The starting design was a 74-residue minibinder that rested three helices against the phosphohistidine phosphatase SixA from Verrucomicrobiota.

Target sequence: MKLYFLRHAAALDGADDAKRPLSNTGRQQARKLARFLRRSGVAFDLAFTSPLVRAKQTAAIVLDITNAPQPVKAQETPVLLNETSADLFADWLVRLPEAVHVLLVGHEPSLSARVRRMLGLERADALELSKGAVACVKTADRRVGSLKFLLTPKSLGLDGSRQV

Starting binder sequence: QFFFDEDYNRLLSKEEFAEIMYAAFGEHLKNLSPKEYEETVDDYYEDFKRNKGFLYELFYDPLGEEELRRLLNR

In silico complex, binder last:
Amino acid sequence: MKLYFLRHAAALDGADDAKRPLSNTGRQQARKLARFLRRSGVAFDLAFTSPLVRAKQTAAIVLDITNAPQPVKAQETPVLLNETSADLFADWLVRLPEAVHVLLVGHEPSLSARVRRMLGLERADALELSKGAVACVKTADRRVGSLKFLLTPKSLGLDGSRQV
Amino acid sequence: QFFFDEDYNRLLSKEEFAEIMYAAFGEHLKNLSPKEYEETVDDYYEDFKRNKGFLYELFYDPLGEEELRRLLNR
């Protein structure tokens, strides 16, 4: 099983945090990442998102590109919120059906903490996720795993003049 | 359900779409420059044109069903 821990892309500011939509920059970040994943042969068997608008929108953009022409909708779950404990997330993860590629769209600081726990990393600065970054963890038991890659919008090195 | 619902499959002009978008996200759009605002609305409108059920998926949570139907039917 490969787990794709994706931090939502750049979002607009505003008073109603739960309803903050993606900015134009955030939408482009999500598309660039999704096109890279698609070219790498990634399509998701299962997809989950936090219920916050910016996470749902990030998931929708990614899945629309990676899984075309047969789109998959991300399932909303509170376990991808920062309020949810590491133990509750771990229990939820063990209960998932068998799948090869699983998308998990969430938030910092919880998302990188879940990745670090699976990698046996104790220091918070050992791995961090910028907005629109993805970490891919391969796991056999859904408890421990290995980092296959970490990609950020900046690490993709994309300038706007070369976009397709 | 919402894919077969006439209200959620209604064709909108960009102006009509922008009005609903401002009703839903005005708190977040009000401080954008005119250029940023236009680019943001244009990008969302392109997704609306491509995706059946996008009105429900985008606007149901911030507006609720009653307000969304009211805006679609004015």

From binder helix 1, Phe25 and His28 lay against the target loop spanning Leu12 to Pro21. In helix 2, Asp43 and Asp47 paired with target Arg27 and Arg31, while Tyr44 hydrogen-bonded to target Leu22 and Gln57. In helix 3, Glu57 and Asp61 formed salt bridges with target Lys73 and Lys56, respectively.

All structures and binding outcomes were computational estimates, and none was measured. Each variant was built from and compared with the best design so far, termed the template.

## Variant 1

The pair p.Asp43Ser + p.Tyr44Phe was predicted to bind worse. No reliable pose emerged to show the new contacts. Serine lacks the charge that paired with target Arg27 and Arg31, and phenylalanine lacks the hydroxyl for bonding to target Gln57 and the Leu22 backbone. Either loss may have been responsible.

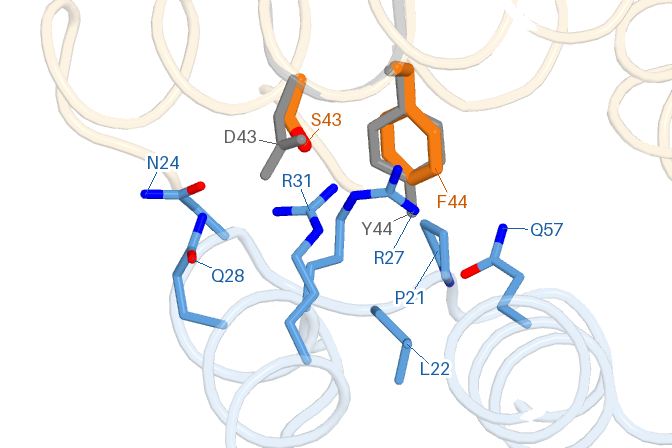
Binder p.Asp43Ser + p.Tyr44Phe, overlaid on the template pose near target Leu22, Arg27, Arg31 and Gln57, with old side chains gray, new ones orange and target residues blue. Throughout, dashed lines are the polar contacts of just the one model drawn; the text goes by what most predictions agree on, which may be fewer bonds.

## Variant 2

With p.His28Gln + p.Leu32Thr, computed binding went down. Binder His28 had nestled into the target loop and hydrogen-bonded to its Asp16 backbone, while binder Leu32 touched target Leu12. The variant could not be placed with confidence, so poorer loop packing was only a possible explanation.

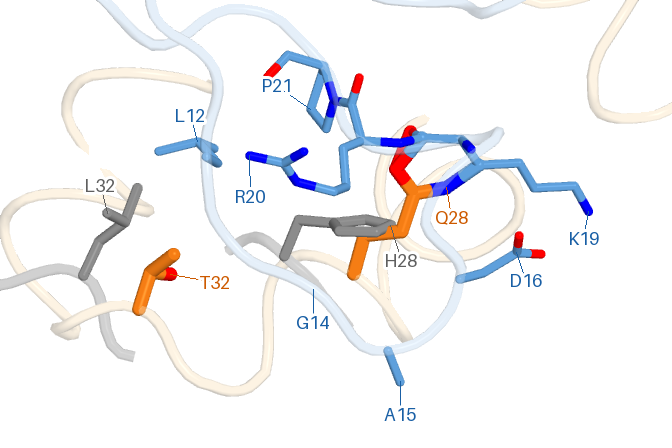
Binder p.His28Gln + p.Leu32Thr beside target Leu12, Asp16 and Pro21.

## Variant 3

The single substitution p.His28Lys lowered predicted binding and left the pose uncertain. A flexible, positively charged side chain may have been unwelcome where histidine had lain against target Lys19 and Arg20.

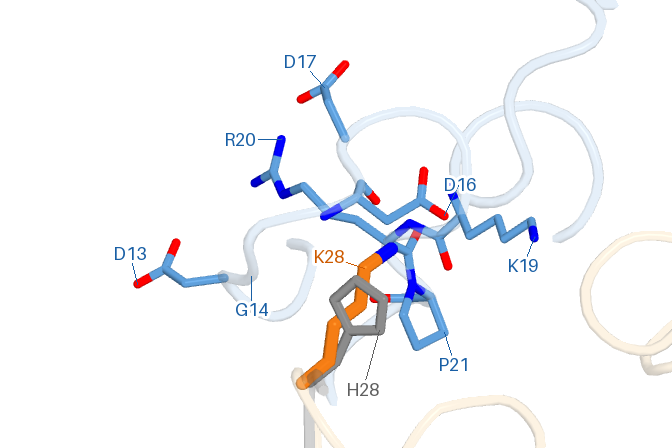
Binder p.His28Lys, overlaid on the template pose near target Asp16, Lys19 and Arg20.

## Variant 4

The pair p.His28Tyr + p.Glu57Asp was predicted to bind better and became the template. Binder Tyr28 kept the histidine's loop contacts, including the backbone hydrogen bond, and also reached target Asp13. The shorter Asp57 retained the salt bridge to target Lys73. Broader loop coverage may have helped, but the two substitutions were not tested separately.

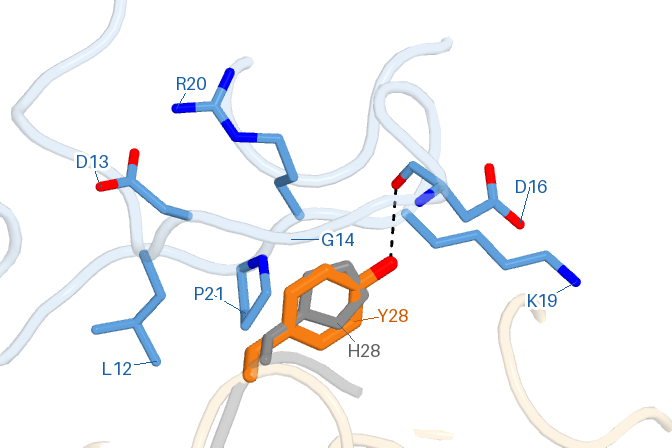
Binder p.His28Tyr beside target Leu12, Asp13, Asp16 and Pro21.

## Variant 5

With p.Phe54Met, computed binding went down sharply. Binder Phe54, in helix 3, had only grazed target Arg27, and the variant had no dependable pose. That slight contact did not explain so large a loss.

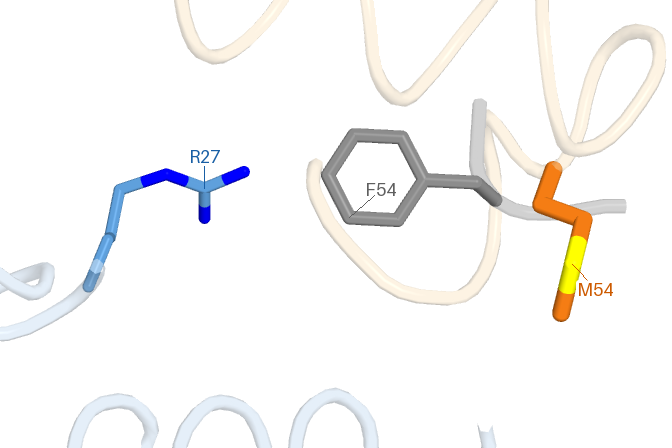
Binder p.Phe54Met, overlaid on the template pose near target Arg27.

## Variant 6

The p.Pro62Val variant was predicted to bind far better and became the template. Binder Pro62 had hydrogen-bonded to target Lys19 in the starting design but only brushed it in variant 4. Val62 restored both the packing and the backbone hydrogen bond. Elsewhere, binder Phe25 gained contact with target Val53, Phe54 with target Lys56, and Asn51 a hydrogen bond to target Asp64. Relieving proline's backbone constraint in helix 3 may have let the whole binder settle more closely.

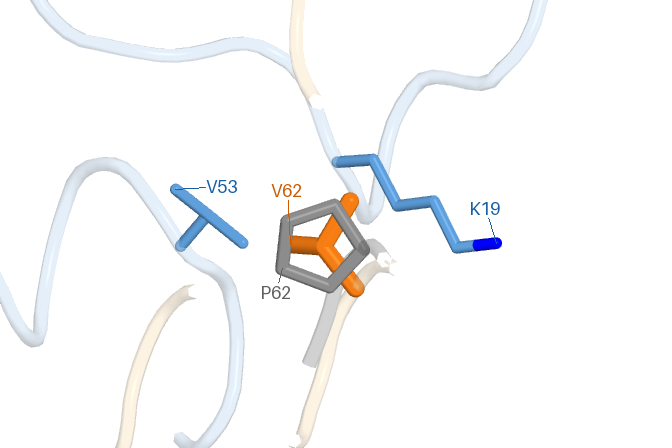
Binder p.Pro62Val beside target Lys19 and Val53.

## Variant 7

The substitution p.Lys14Arg left computed binding about the same and was not retained. Neither side chain at this helix 1 position made lasting contact with the target, and the charge was conserved.

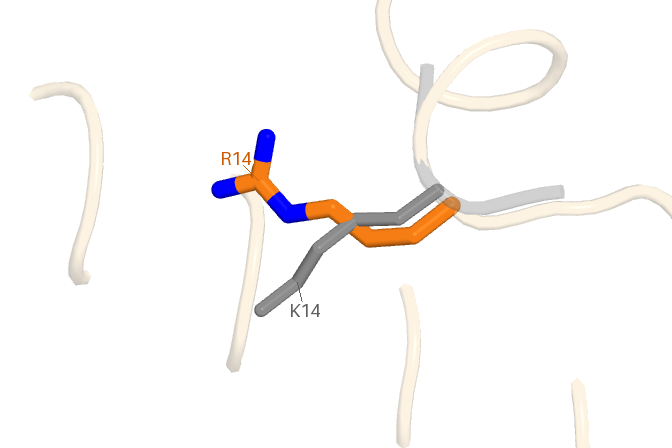
Binder p.Lys14Arg, with no target residue near enough to draw.

## Variant 8

The p.Arg50His variant was predicted to bind worse. Binder Arg50, in helix 2, had only skimmed target Asp64, and histidine made no stable contact. Farther away, binder Phe25 lost target Val53, and Phe54 lost target Lys56 and Gln57, suggesting that arginine supported the pose indirectly.

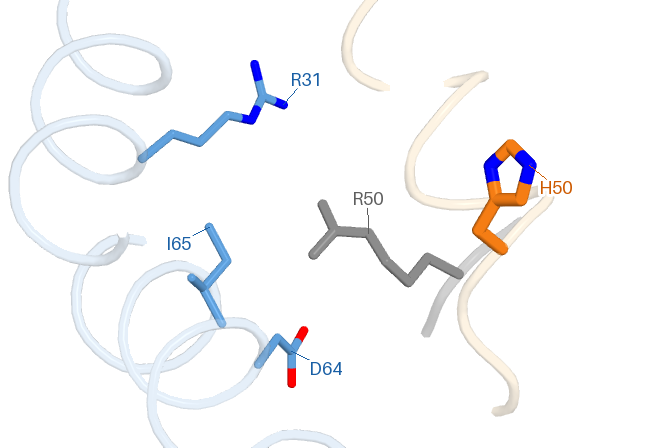
Binder p.Arg50His near target Arg31, Asp64 and Ile65.

## Variant 9

After p.Asp57Gln, computed binding was essentially unchanged, and the template stood. The neutral amide gave up the salt bridge to target Lys73, which therefore seemed to contribute little, as is common for charge pairs exposed to water.

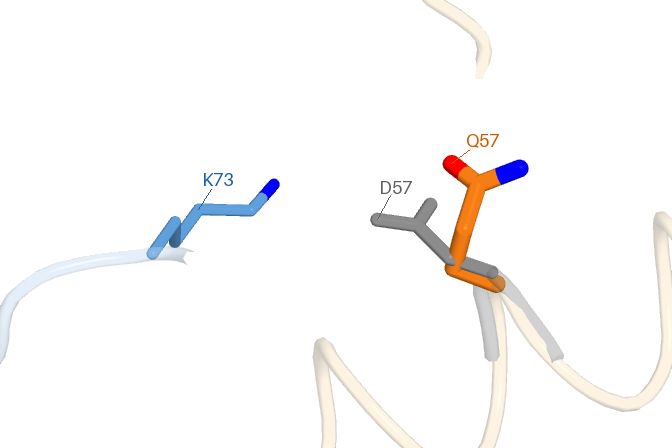
Binder p.Asp57Gln near target Lys73.

## Variant 10

The pair p.Lys35Glu + p.Lys52Arg was predicted to bind about as well as the template and was not carried forward. Neither binder position engaged the target steadily before or after, which probably explained why even a charge reversal was tolerated.

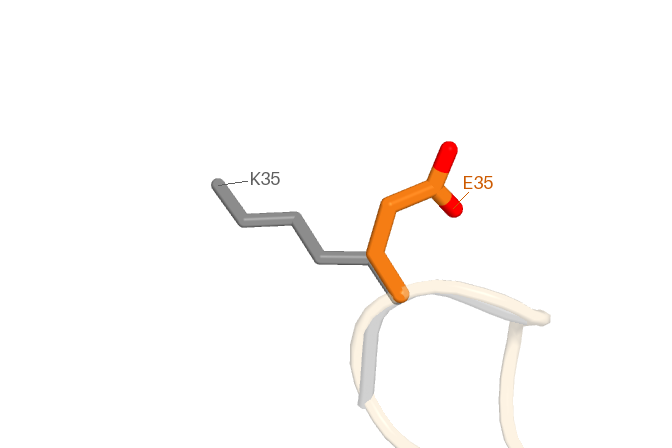
Binder p.Lys35Glu, with no target residue within drawing range.

## Variant 11

With p.Tyr28Phe, computed binding stayed about level, and the template kept tyrosine. The phenyl ring still covered most of the target loop but lost the Asp13 contact and the hydrogen bond to the Asp16 backbone. The hydroxyl thus appeared dispensable in this template.

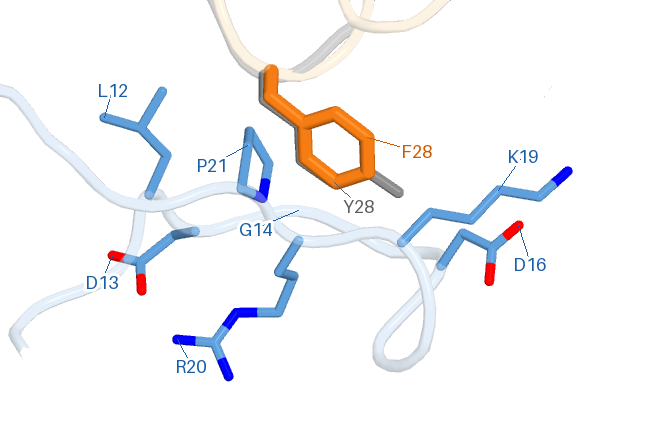
Binder p.Tyr28Phe beside target Leu12, Asp13, Asp16 and Pro21.

## Variant 12

The substitution p.Tyr28Asn made little difference to predicted binding and was not adopted. Asparagine packed against only target Leu12 and Pro21, and hydrogen-bonded to the backbone of Asp13 instead of Asp16. The new bond may have offset the reduced packing, so a ring was apparently not required.

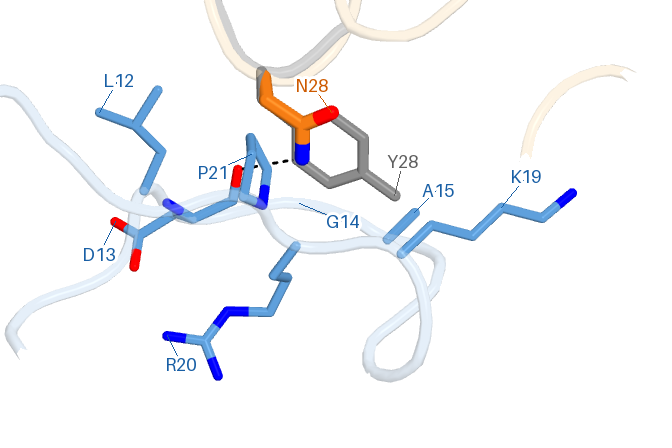
Binder p.Tyr28Asn beside target Leu12, Asp13 and Pro21.

## Variant 13

The p.Phe54Trp variant was predicted to bind worse. Binder Phe54 had rested on Lys56, Gln57 and Ala60 of a target helix, whereas tryptophan touched Ala60 and Ile61. The bulkier ring may have fitted the original site poorly and shifted along the helix.

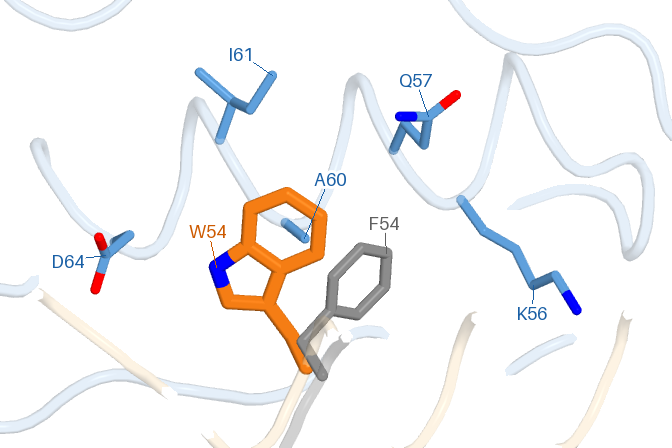
Binder p.Phe54Trp beside target Lys56, Gln57, Ala60 and Ile61.

## Variant 14

With p.Phe25Leu + p.Tyr44Phe, computed binding went down steeply, and no trustworthy pose was obtained. Binder Phe25 had covered target Pro21 and Val53, which the smaller leucine might not span. Binder Tyr44 again lost the hydroxyl suited to target Gln57 and the Leu22 backbone. The two effects could not be separated.

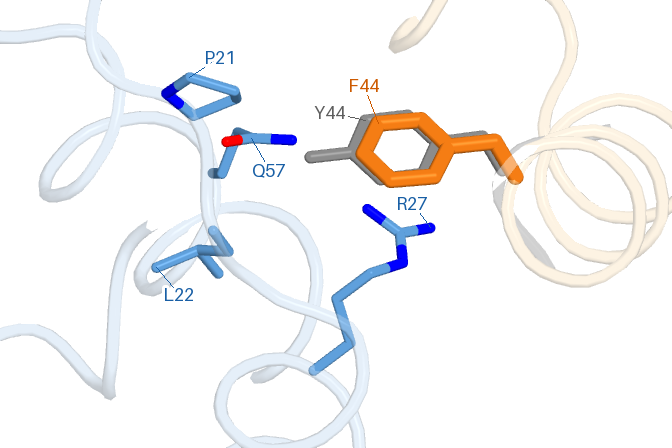
Binder p.Tyr44Phe near target Pro21, Leu22, Arg27 and Gln57.

## Variant 15

The substitution p.Arg50Ser reduced predicted binding. Serine did not keep arginine's marginal contact with target Asp64. Binder Asn51 also lost its hydrogen bond to that residue, and Phe54 came away from target Lys56 and Gln57. As with histidine, the cost seemed to arise elsewhere in the interface.

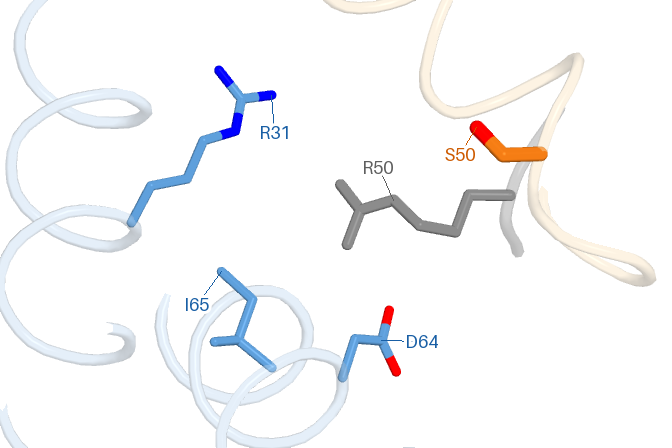
Binder p.Arg50Ser near target Arg31, Asp64 and Ile65.

## Variant 16

The pair p.Tyr28Gln + p.Tyr44Ile was predicted to bind far worse, and its pose was unresolved. Isoleucine could reproduce neither the side-chain hydrogen bonds of binder Tyr44 nor its aromatic surface against target Arg27. Glutamine may also have fitted the target loop poorly, but neither substitution was examined alone.

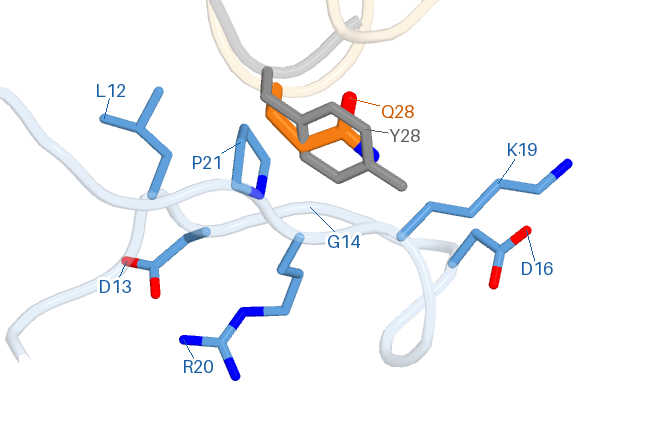
Binder p.Tyr28Gln, overlaid on the template pose near target Leu12, Asp16 and Pro21.

## The final design and the target's preferences

The best design was variant 6, carrying p.His28Tyr + p.Glu57Asp + p.Pro62Val. It was predicted to bind far better than the starting design, with a confidently modelled interface.

Final binder sequence: QFFFDEDYNRLLSKEEFAEIMYAAFGEYLKNLSPKEYEETVDDYYEDFKRNKGFLYDLFYDVLGEEELRRLLNR

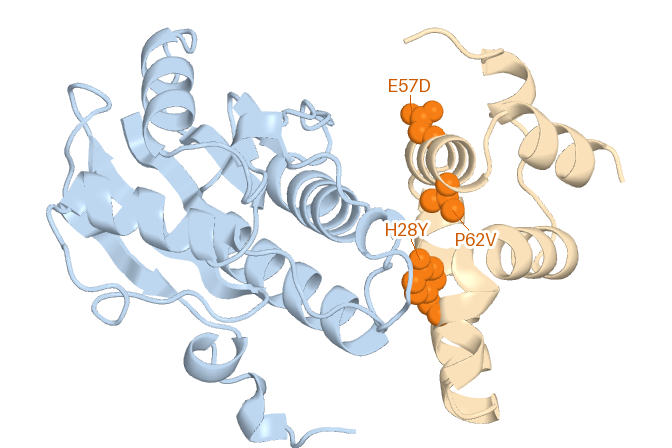
The final complex, with the target pale blue, the binder pale orange and the side chains changed from the start as orange spheres.

The predictions favored valine over proline at binder position 62, against target Lys19, and phenylalanine over methionine or tryptophan at 54, against the target helix. Arginine was preferred to histidine or serine at 50, despite little direct contact. They also favored keeping binder Phe25 on target Pro21 and Val53, and Tyr44 bonded to target Leu22 and Gln57, although both were changed only in paired substitutions. Acidic residues at 43 and 47 complemented target Arg27 and Arg31, but neither was tested alone.

Binder position 28 accepted tyrosine, phenylalanine or asparagine in the final template, the salt bridge from 57 appeared optional, and positions 14, 35 and 52 tolerated the substitutions tried. The predictions argued against lysine at 28 and, less directly, against glutamine there or the loss of tyrosine at 44.